User: The target is a DUF2147 domain-containing protein from Beijerinckiaceae.

Target sequence: MNHLTAAAAAIIAALSSPSVASPAGEWRIADGTANVAIRSCGANFCGYVSWAKDSDMIGKPVLISMKPNGDVWAGSIVNARDGQKYIGRMSLRGEQVLKVEGCVLGGMICGGQQWSRLK

Starting nanobody: EVQLVESGGGLVKPGGSLRLSCAASGFTFSDGINFWFRQAPGKEREFVSAIDPDGNTYYADSVKGRFTISRDNAKNSLYLQMNSLRAEDTAVYYCVTFPFVGYQLYLYWGQGTLVTVSS

Co-folded model of the target and the binder:
């Protein structure tokens, strides 16, 4: 009488995925006329002008509630001069480059620029 | 100081062709997402076609296979080749661009060019 207890726990090691580098930090925009500080805001990321050639822009929001969605963060980009908001996305290209995109048609078509990490 | 000037609209019979052009000044088309939108009388503006900075093209289902968007970077011009035109294509056609200027997103619209498809 053979009792086969095959409790082979398949070790699905939920191996910790390698840590995704954080978008938090200080970023220089493509033409160098401003820097944006990205920090946690609740479960999301928010971005504010930390330096600009136009000093009236310092402190203004740029990225609002950038929520994790896979390897992309999605939320809003605001034009700090006129207050218009657009669907926004950001994603890391390695640790030193952030692709920041504005989107139209409900997020279906996006275009953007690359920011360089300062810190 | 972005300016968009559409041309090439007119009256055409069903089954005919037209080529719309849009010339830009104050902006380089390859730096943003560029669009054709249209508005028929009594209807809302609707998406027709787009081309992104990487040259990827997008079309509304109603125009796929009949319309072709293209960009000439040397002339800084956007085009819409419209073939197999139908009465339902009658509308004012708008050239639209969505660029970053610095770190700010802007949405610019042309004045429009009228296309009438009629017997």
């Amino acid at each position: 009488m053979n009792h086969l207890t095959a409790a082979a726990a398949a070790i699905i090691a939920a191996l910790s995925s390698p840590s995704v580098a954080s978008p938090a930090g200080e970023w220089r925009i493509a033409d160098g006329t401003a820097n944006v500080a990205i920090r946690s805001c609740g479960a999301n990321f928010c971005g504010y002008v930390s330096w600009a050639k136009d000093s009236d822009m310092i402190g203004k929001p740029v990225l609002i509630s950038m929520k994790p969605n896979g390897d992309v963060w999605a939320g809003s980009i605001v034009n700090a001069r006129d207050g218009q908001k657009y669907i926004g996305r950001m994603s890391l290209r390695g640790e030193q480059v952030l692709k920041v995109e504005g989107c139209v048609l409900g997020g279906m078509i996006c275009g953007g620029q690359q920011w360089s990490r300062l810190k | 100081e972005v300016q968009l000037v559409e041309s090439g609209g007119g009256l055409v019979k069903p089954g005919g062709s037209l080529r719309l052009s849009c010339a830009a000044s104050g902006f380089t088309f390859s730096d943003g997402i560029n669009f054709w939108f249209r508005q028929a009388p009594g209807k809302e503006r609707e998406f027709v076609s787009a081309i992104d900075p990487d040259g990827n093209t997008y079309y509304a289902d109603s125009v796929k296979g009949r319309f072709t968007i293209s960009r000439d970077n040397a002339k800084n011009s956007l085009y819409l080749q419209m073939n197999s035109l139908r009465a339902e294509d009658t509308a004012v056609y708008y050239c639209v661009t969505f660029p970053f200027v610095g770190y700010q997103l802007y949405l610019y619209w042309g004045q429009g060019t009228l296309v009438t498809v009629s017997s």

Advisor: All structures and binding effects discussed here are computed, not measured in a laboratory.

User: What does the replacement F98Y in CDR3 do?

Advisor: Predicted affinity falls sharply. F98 rests against target Y86, G102, C103 and V104, whereas the tyrosine variant has no reliable bound structure. The added hydroxyl may suit this largely nonpolar patch poorly.

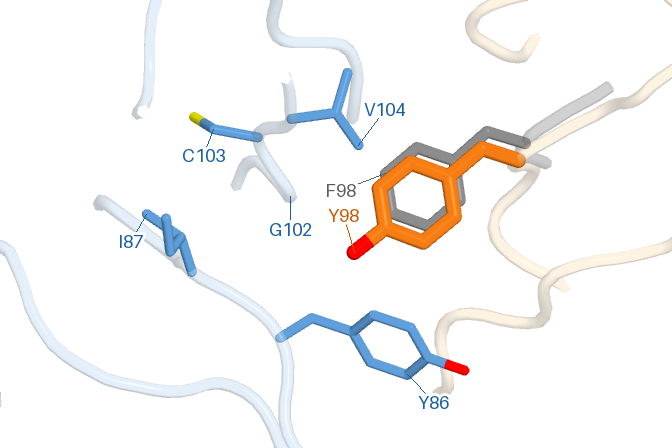
F98Y near target Y86, G102, C103 and V104, with the old side chain gray, the new orange and the target blue. Throughout, dashed lines are the polar contacts of just the one model drawn; a bond that most other predictions lack is treated as absent in the text.

User: And Y106M, also in CDR3?

Advisor: Predicted binding is weaker. Y106 lies against target N79, which methionine only grazes, and binder Q104 loses its hydrogen bond to target A80. The ring may help steady this stretch of loop.

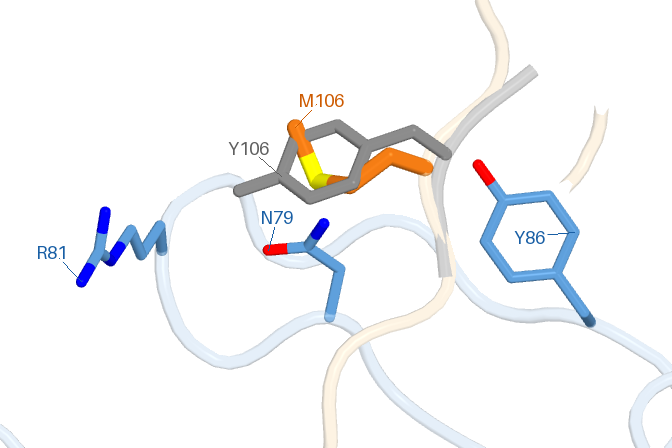
Y106M beside target N79, R81 and Y86.

User: What about Y103F in the same loop?

Advisor: Predicted affinity rises, making this the best design so far. Phenylalanine keeps tyrosine's contacts with target I29, A34, V49 and V62 and adds M57. This hydrophobic cluster probably prefers a ring without a polar hydroxyl.

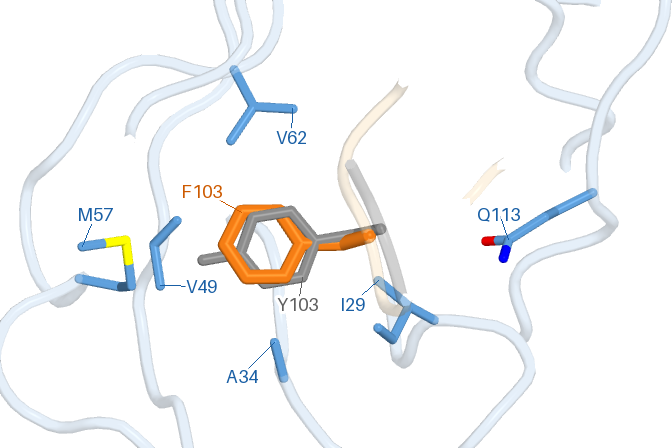
Y103F among target I29, A34, V49, M57 and V62.

User: How does F100I in CDR3 fare?

Advisor: Predicted binding is much weaker. F100 lies on target G112 and Q113, but with isoleucine the binder cannot be placed confidently. Glycine leaves the strand's backbone exposed, which may favor a flat ring.

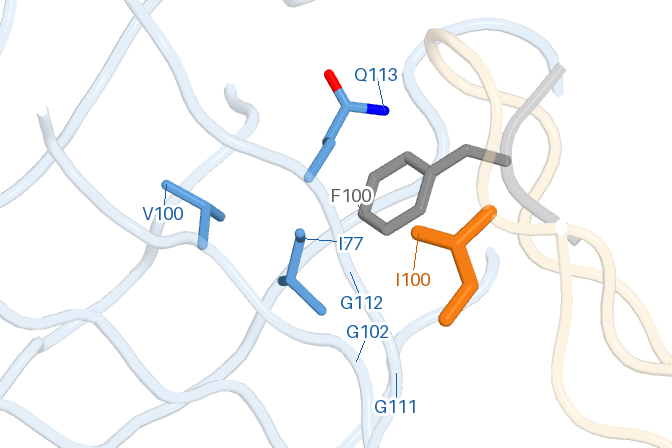
F100I near target G111, G112 and Q113.

User: What if I33N in CDR1 comes with F98I and Q104L in CDR3?

Advisor: Predicted affinity rises, and all three join Y103F in the best design so far. Binder position 33 trades packing against target I109, C110 and G111 for a hydrogen bond to the C110 backbone. I98 keeps target Y86 but shifts from G102, C103 and V104 to I109 and C110. L104 touches target N79 and R81, giving up glutamine's hydrogen bonds to the A80 and R81 backbone. No single replacement can take the credit.

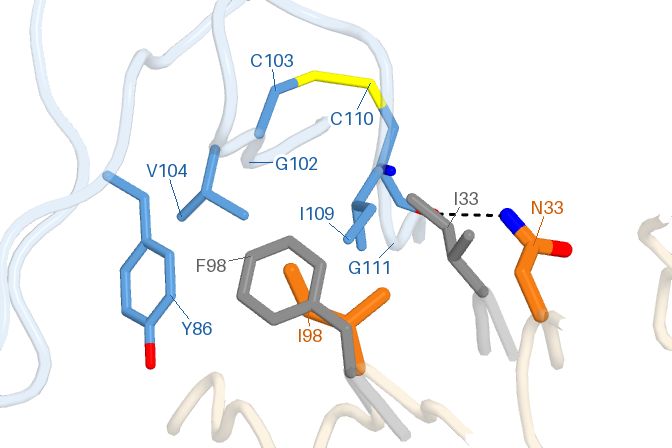
F98I and I33N near target Y86, I109, C110 and G111.

User: What happens with L105R in CDR3?

Advisor: Predicted affinity drops steeply. Binder L105 nestles against target Y86 and G102 while its backbone hydrogen-bonds to N79 and Y86. Arginine yields no dependable complex, perhaps because its length and charge fit badly here.

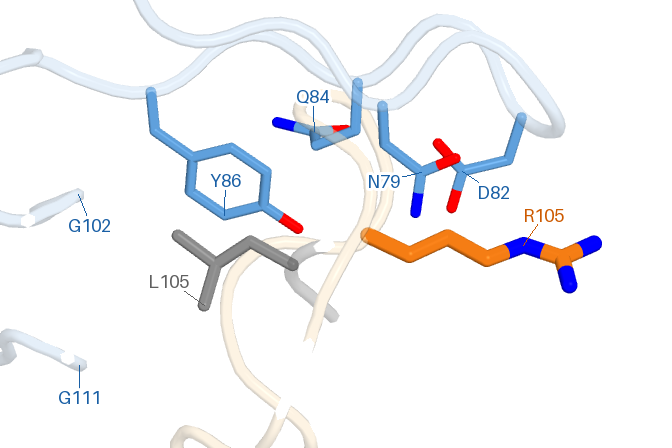
L105R laid onto the earlier design's pose, near target N79, Y86 and G102.

User: And nearby L107V?

Advisor: Predicted binding weakens. Valine still reaches target V104 and also touches Y86, but leucine's backbone hydrogen bond to Y86 disappears, as does binder I98's contact there. Branching closer to the backbone may shift the loop.

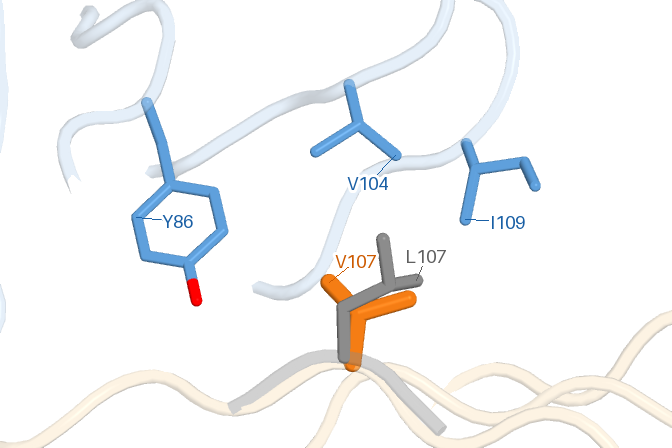
L107V beside target Y86, V104 and I109.

User: What does L104W do?

Advisor: Predicted affinity falls a long way. Tryptophan retains target N79 and R81, adding M57 and a hydrogen bond to N79. However, binder L105 loses its backbone bond to target N79, and binder I98 leaves target Y86. The bulky ring may gain contacts at its neighbors' expense.

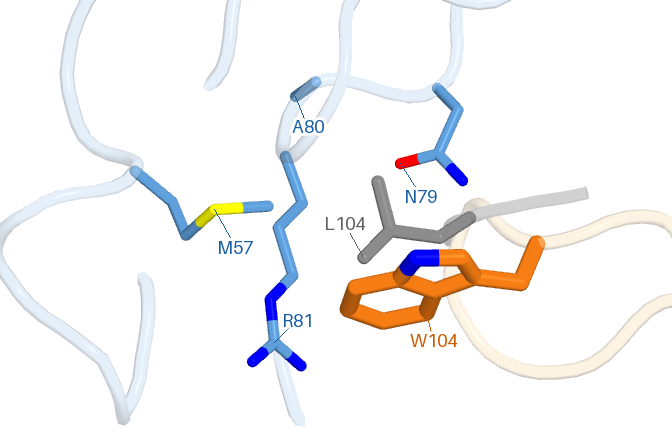
L104W near target M57, N79 and R81.

User: How about a round combining N33F and F35L in CDR1 with F103V?

Advisor: Predicted binding is weaker. F33 touches target I109 and C110 without asparagine's hydrogen bond, while L35 keeps target I109. V103 holds target I29 and V62 but loses A34, V49 and M57. Underfilling that cluster is plausibly costly, though the three effects cannot be separated.

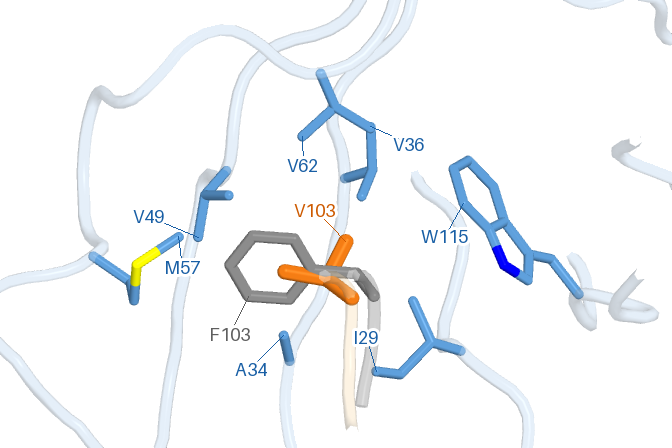
F103V among target I29, A34, V49, M57 and V62.

User: What about L105F?

Advisor: Predicted affinity falls sharply. Phenylalanine keeps target Y86 and G102 and adds G111, but the backbone bond to Y86 goes, along with binder I98's contact there. As with arginine, a side chain larger than leucine seems hard to accommodate.

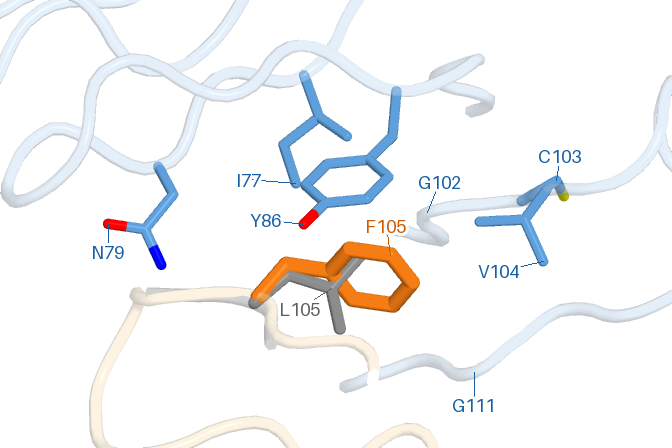
L105F near target N79, Y86, G102 and G111.

User: And G102L in the binder's CDR3?

Advisor: Predicted binding is far weaker. The glycine's backbone hydrogen-bonds to target Q113, and leucine leaves no trustworthy bound arrangement. The loop may need glycine's small size or unusual backbone angles.

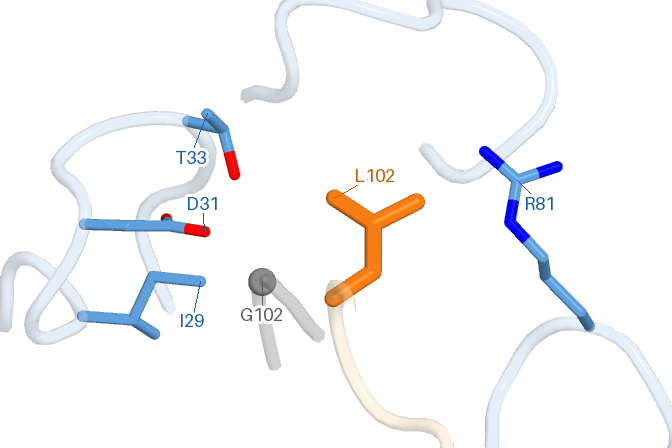
G102L near target I29, D31, T33 and R81.

User: What do F35L, I98Y and G102Y do together?

Advisor: Predicted affinity plunges. The original residues engage target I109, Y86, C110 and Q113, while the variant has no reliable placement. Earlier rounds cast suspicion on tyrosine at 98 and the loss of glycine, but neither is isolated here.

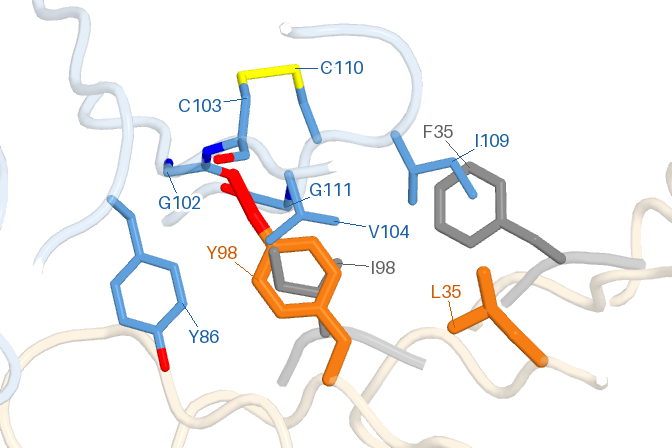
I98Y and F35L near target Y86, I109 and C110.

User: How does F100L fare?

Advisor: Predicted binding is much weaker. F100 covers target G111, G112 and Q113, and leucine, like isoleucine, gives no convincing complex. Hydrophobicity alone appears insufficient here.

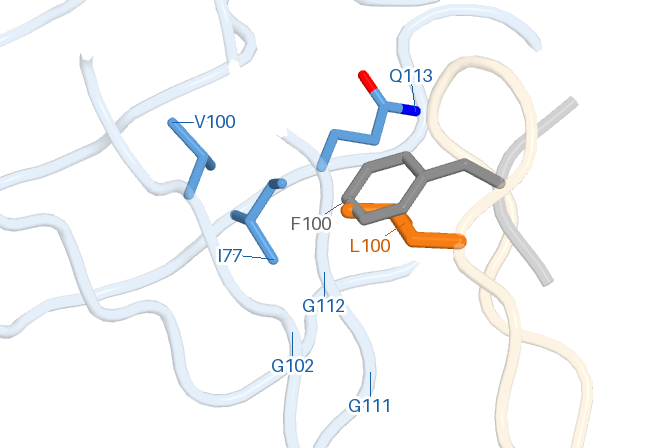
F100L beside target G111, G112 and Q113.

User: And Y106L?

Advisor: Predicted affinity falls. Tyrosine's contact with target N79 vanishes, leucine finds no lasting partner, and binder L104 also loses N79. Together with methionine's result, this suggests the tyrosine supports local packing.

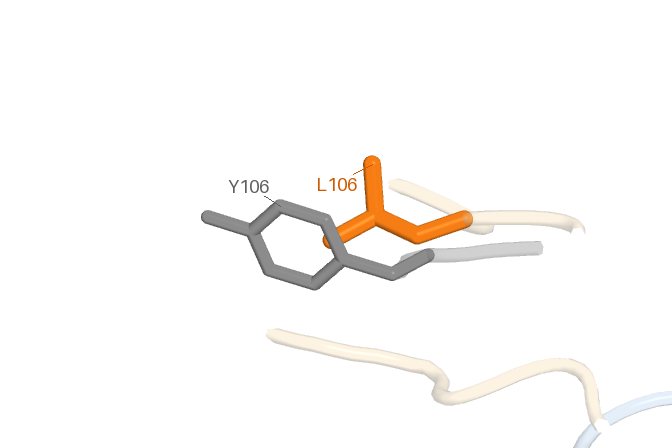
Y106L with the old binder laid onto the new pose and no target residue close enough to draw.

User: What does G102I do?

Advisor: Predicted binding weakens greatly. Where glycine bonds to target Q113, isoleucine leaves the binding geometry unresolved, again suggesting little tolerance for a side chain.

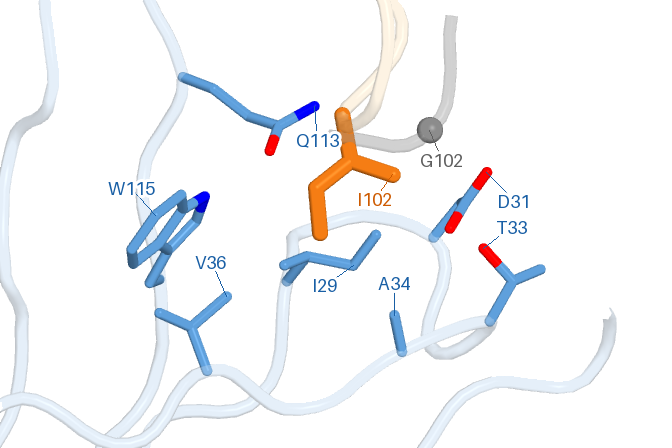
G102I laid onto the earlier design's pose, near target I29, D31 and Q113.

User: What about G102D?

Advisor: Predicted affinity falls steeply. Aspartate forms a salt bridge with target R81, but the backbone bond to target Q113 is gone. Pairing charges apparently cannot replace the fit that glycine allows.

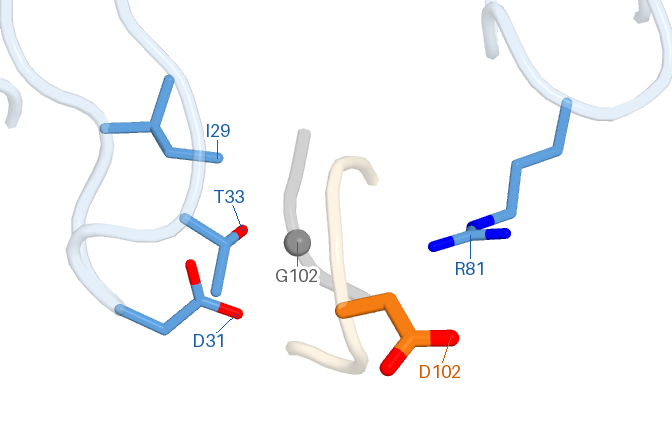
G102D near target I29, D31, T33 and R81.

User: And N33T, F100N and L104H together?

Advisor: Predicted binding is far weaker. The original residues engage target C110, the G111 to Q113 stretch, and N79 and R81, respectively. No dependable complex emerges for the variant. Losing the F100 ring may contribute, though any of the three could matter.

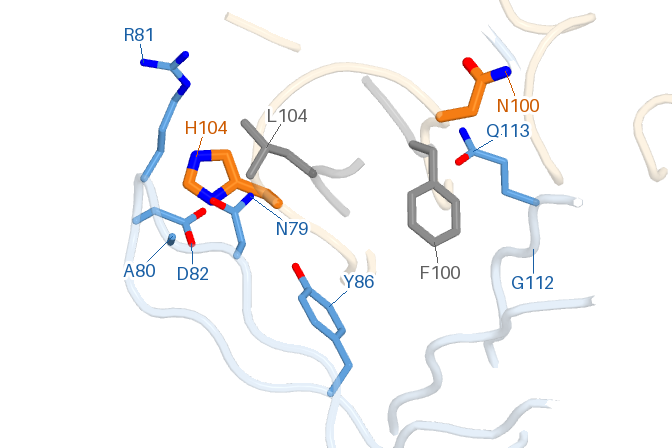
F100N and L104H laid onto the earlier design's pose, near target N79, R81, G112 and Q113.

User: What happens with P99L in CDR3?

Advisor: Predicted affinity rises, and the replacement is kept. Neither proline nor leucine touches the target consistently, and binder V96 loses its contact with target I109, so the contacts do not explain the gain.

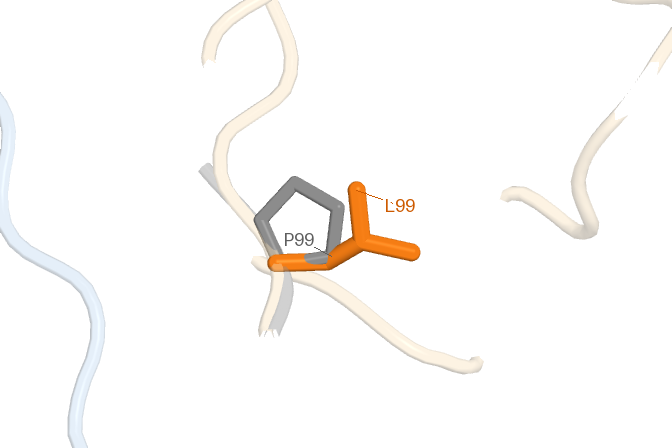
P99L, with no target residue close enough to draw.

User: Which design is best overall?

Advisor: It carries I33N, F98I, P99L, Y103F and Q104L. Its predicted binding is much stronger than the starting nanobody's, and its interface is modelled with confidence.

Final sequence: EVQLVESGGGLVKPGGSLRLSCAASGFTFSDGNNFWFRQAPGKEREFVSAIDPDGNTYYADSVKGRFTISRDNAKNSLYLQMNSLRAEDTAVYYCVTILFVGFLLYLYWGQGTLVTVSS

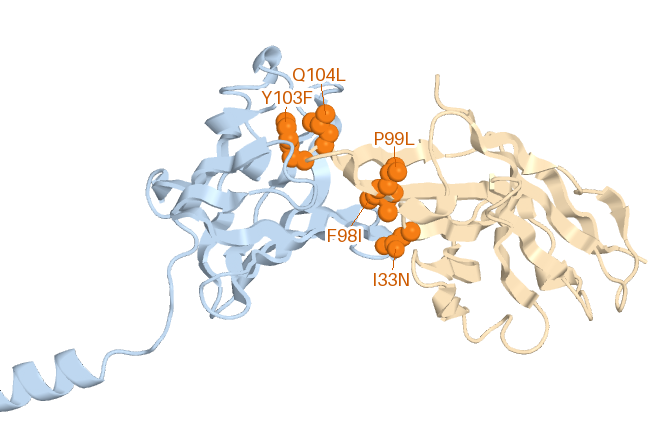
The whole final complex, with the target pale blue, the binder pale orange and side chains that differ from the start as orange spheres.

User: What does this target want from a binder?

Advisor: The predictions favor a largely hydrophobic CDR3 anchored by backbone hydrogen bonds. Binder F100 supplies a flat ring over target G111 to Q113, and binder F103 fills the cluster of target I29, A34, V49, M57 and V62. The backbones of binder G102, L105 and L107 secure target Q113, N79 and Y86, with binder Y106 resting against N79.

Binder I98 and L104 offer medium-sized nonpolar side chains and N33 a hydrogen bond to target C110, although these three are favored only as a set. Binder F35 and framework F37 and W109 gather around target I109. Leucine is preferred to proline at binder position 99 for reasons that remain unclear.

On the binder, the predictions argue against replacing G102, removing the ring at 100 or 106, putting tyrosine at 98 or 103, shortening L107 to valine, and using tryptophan at 104 or larger residues at 105. Extra contacts tend not to pay when they cost the loop its backbone hydrogen bonds.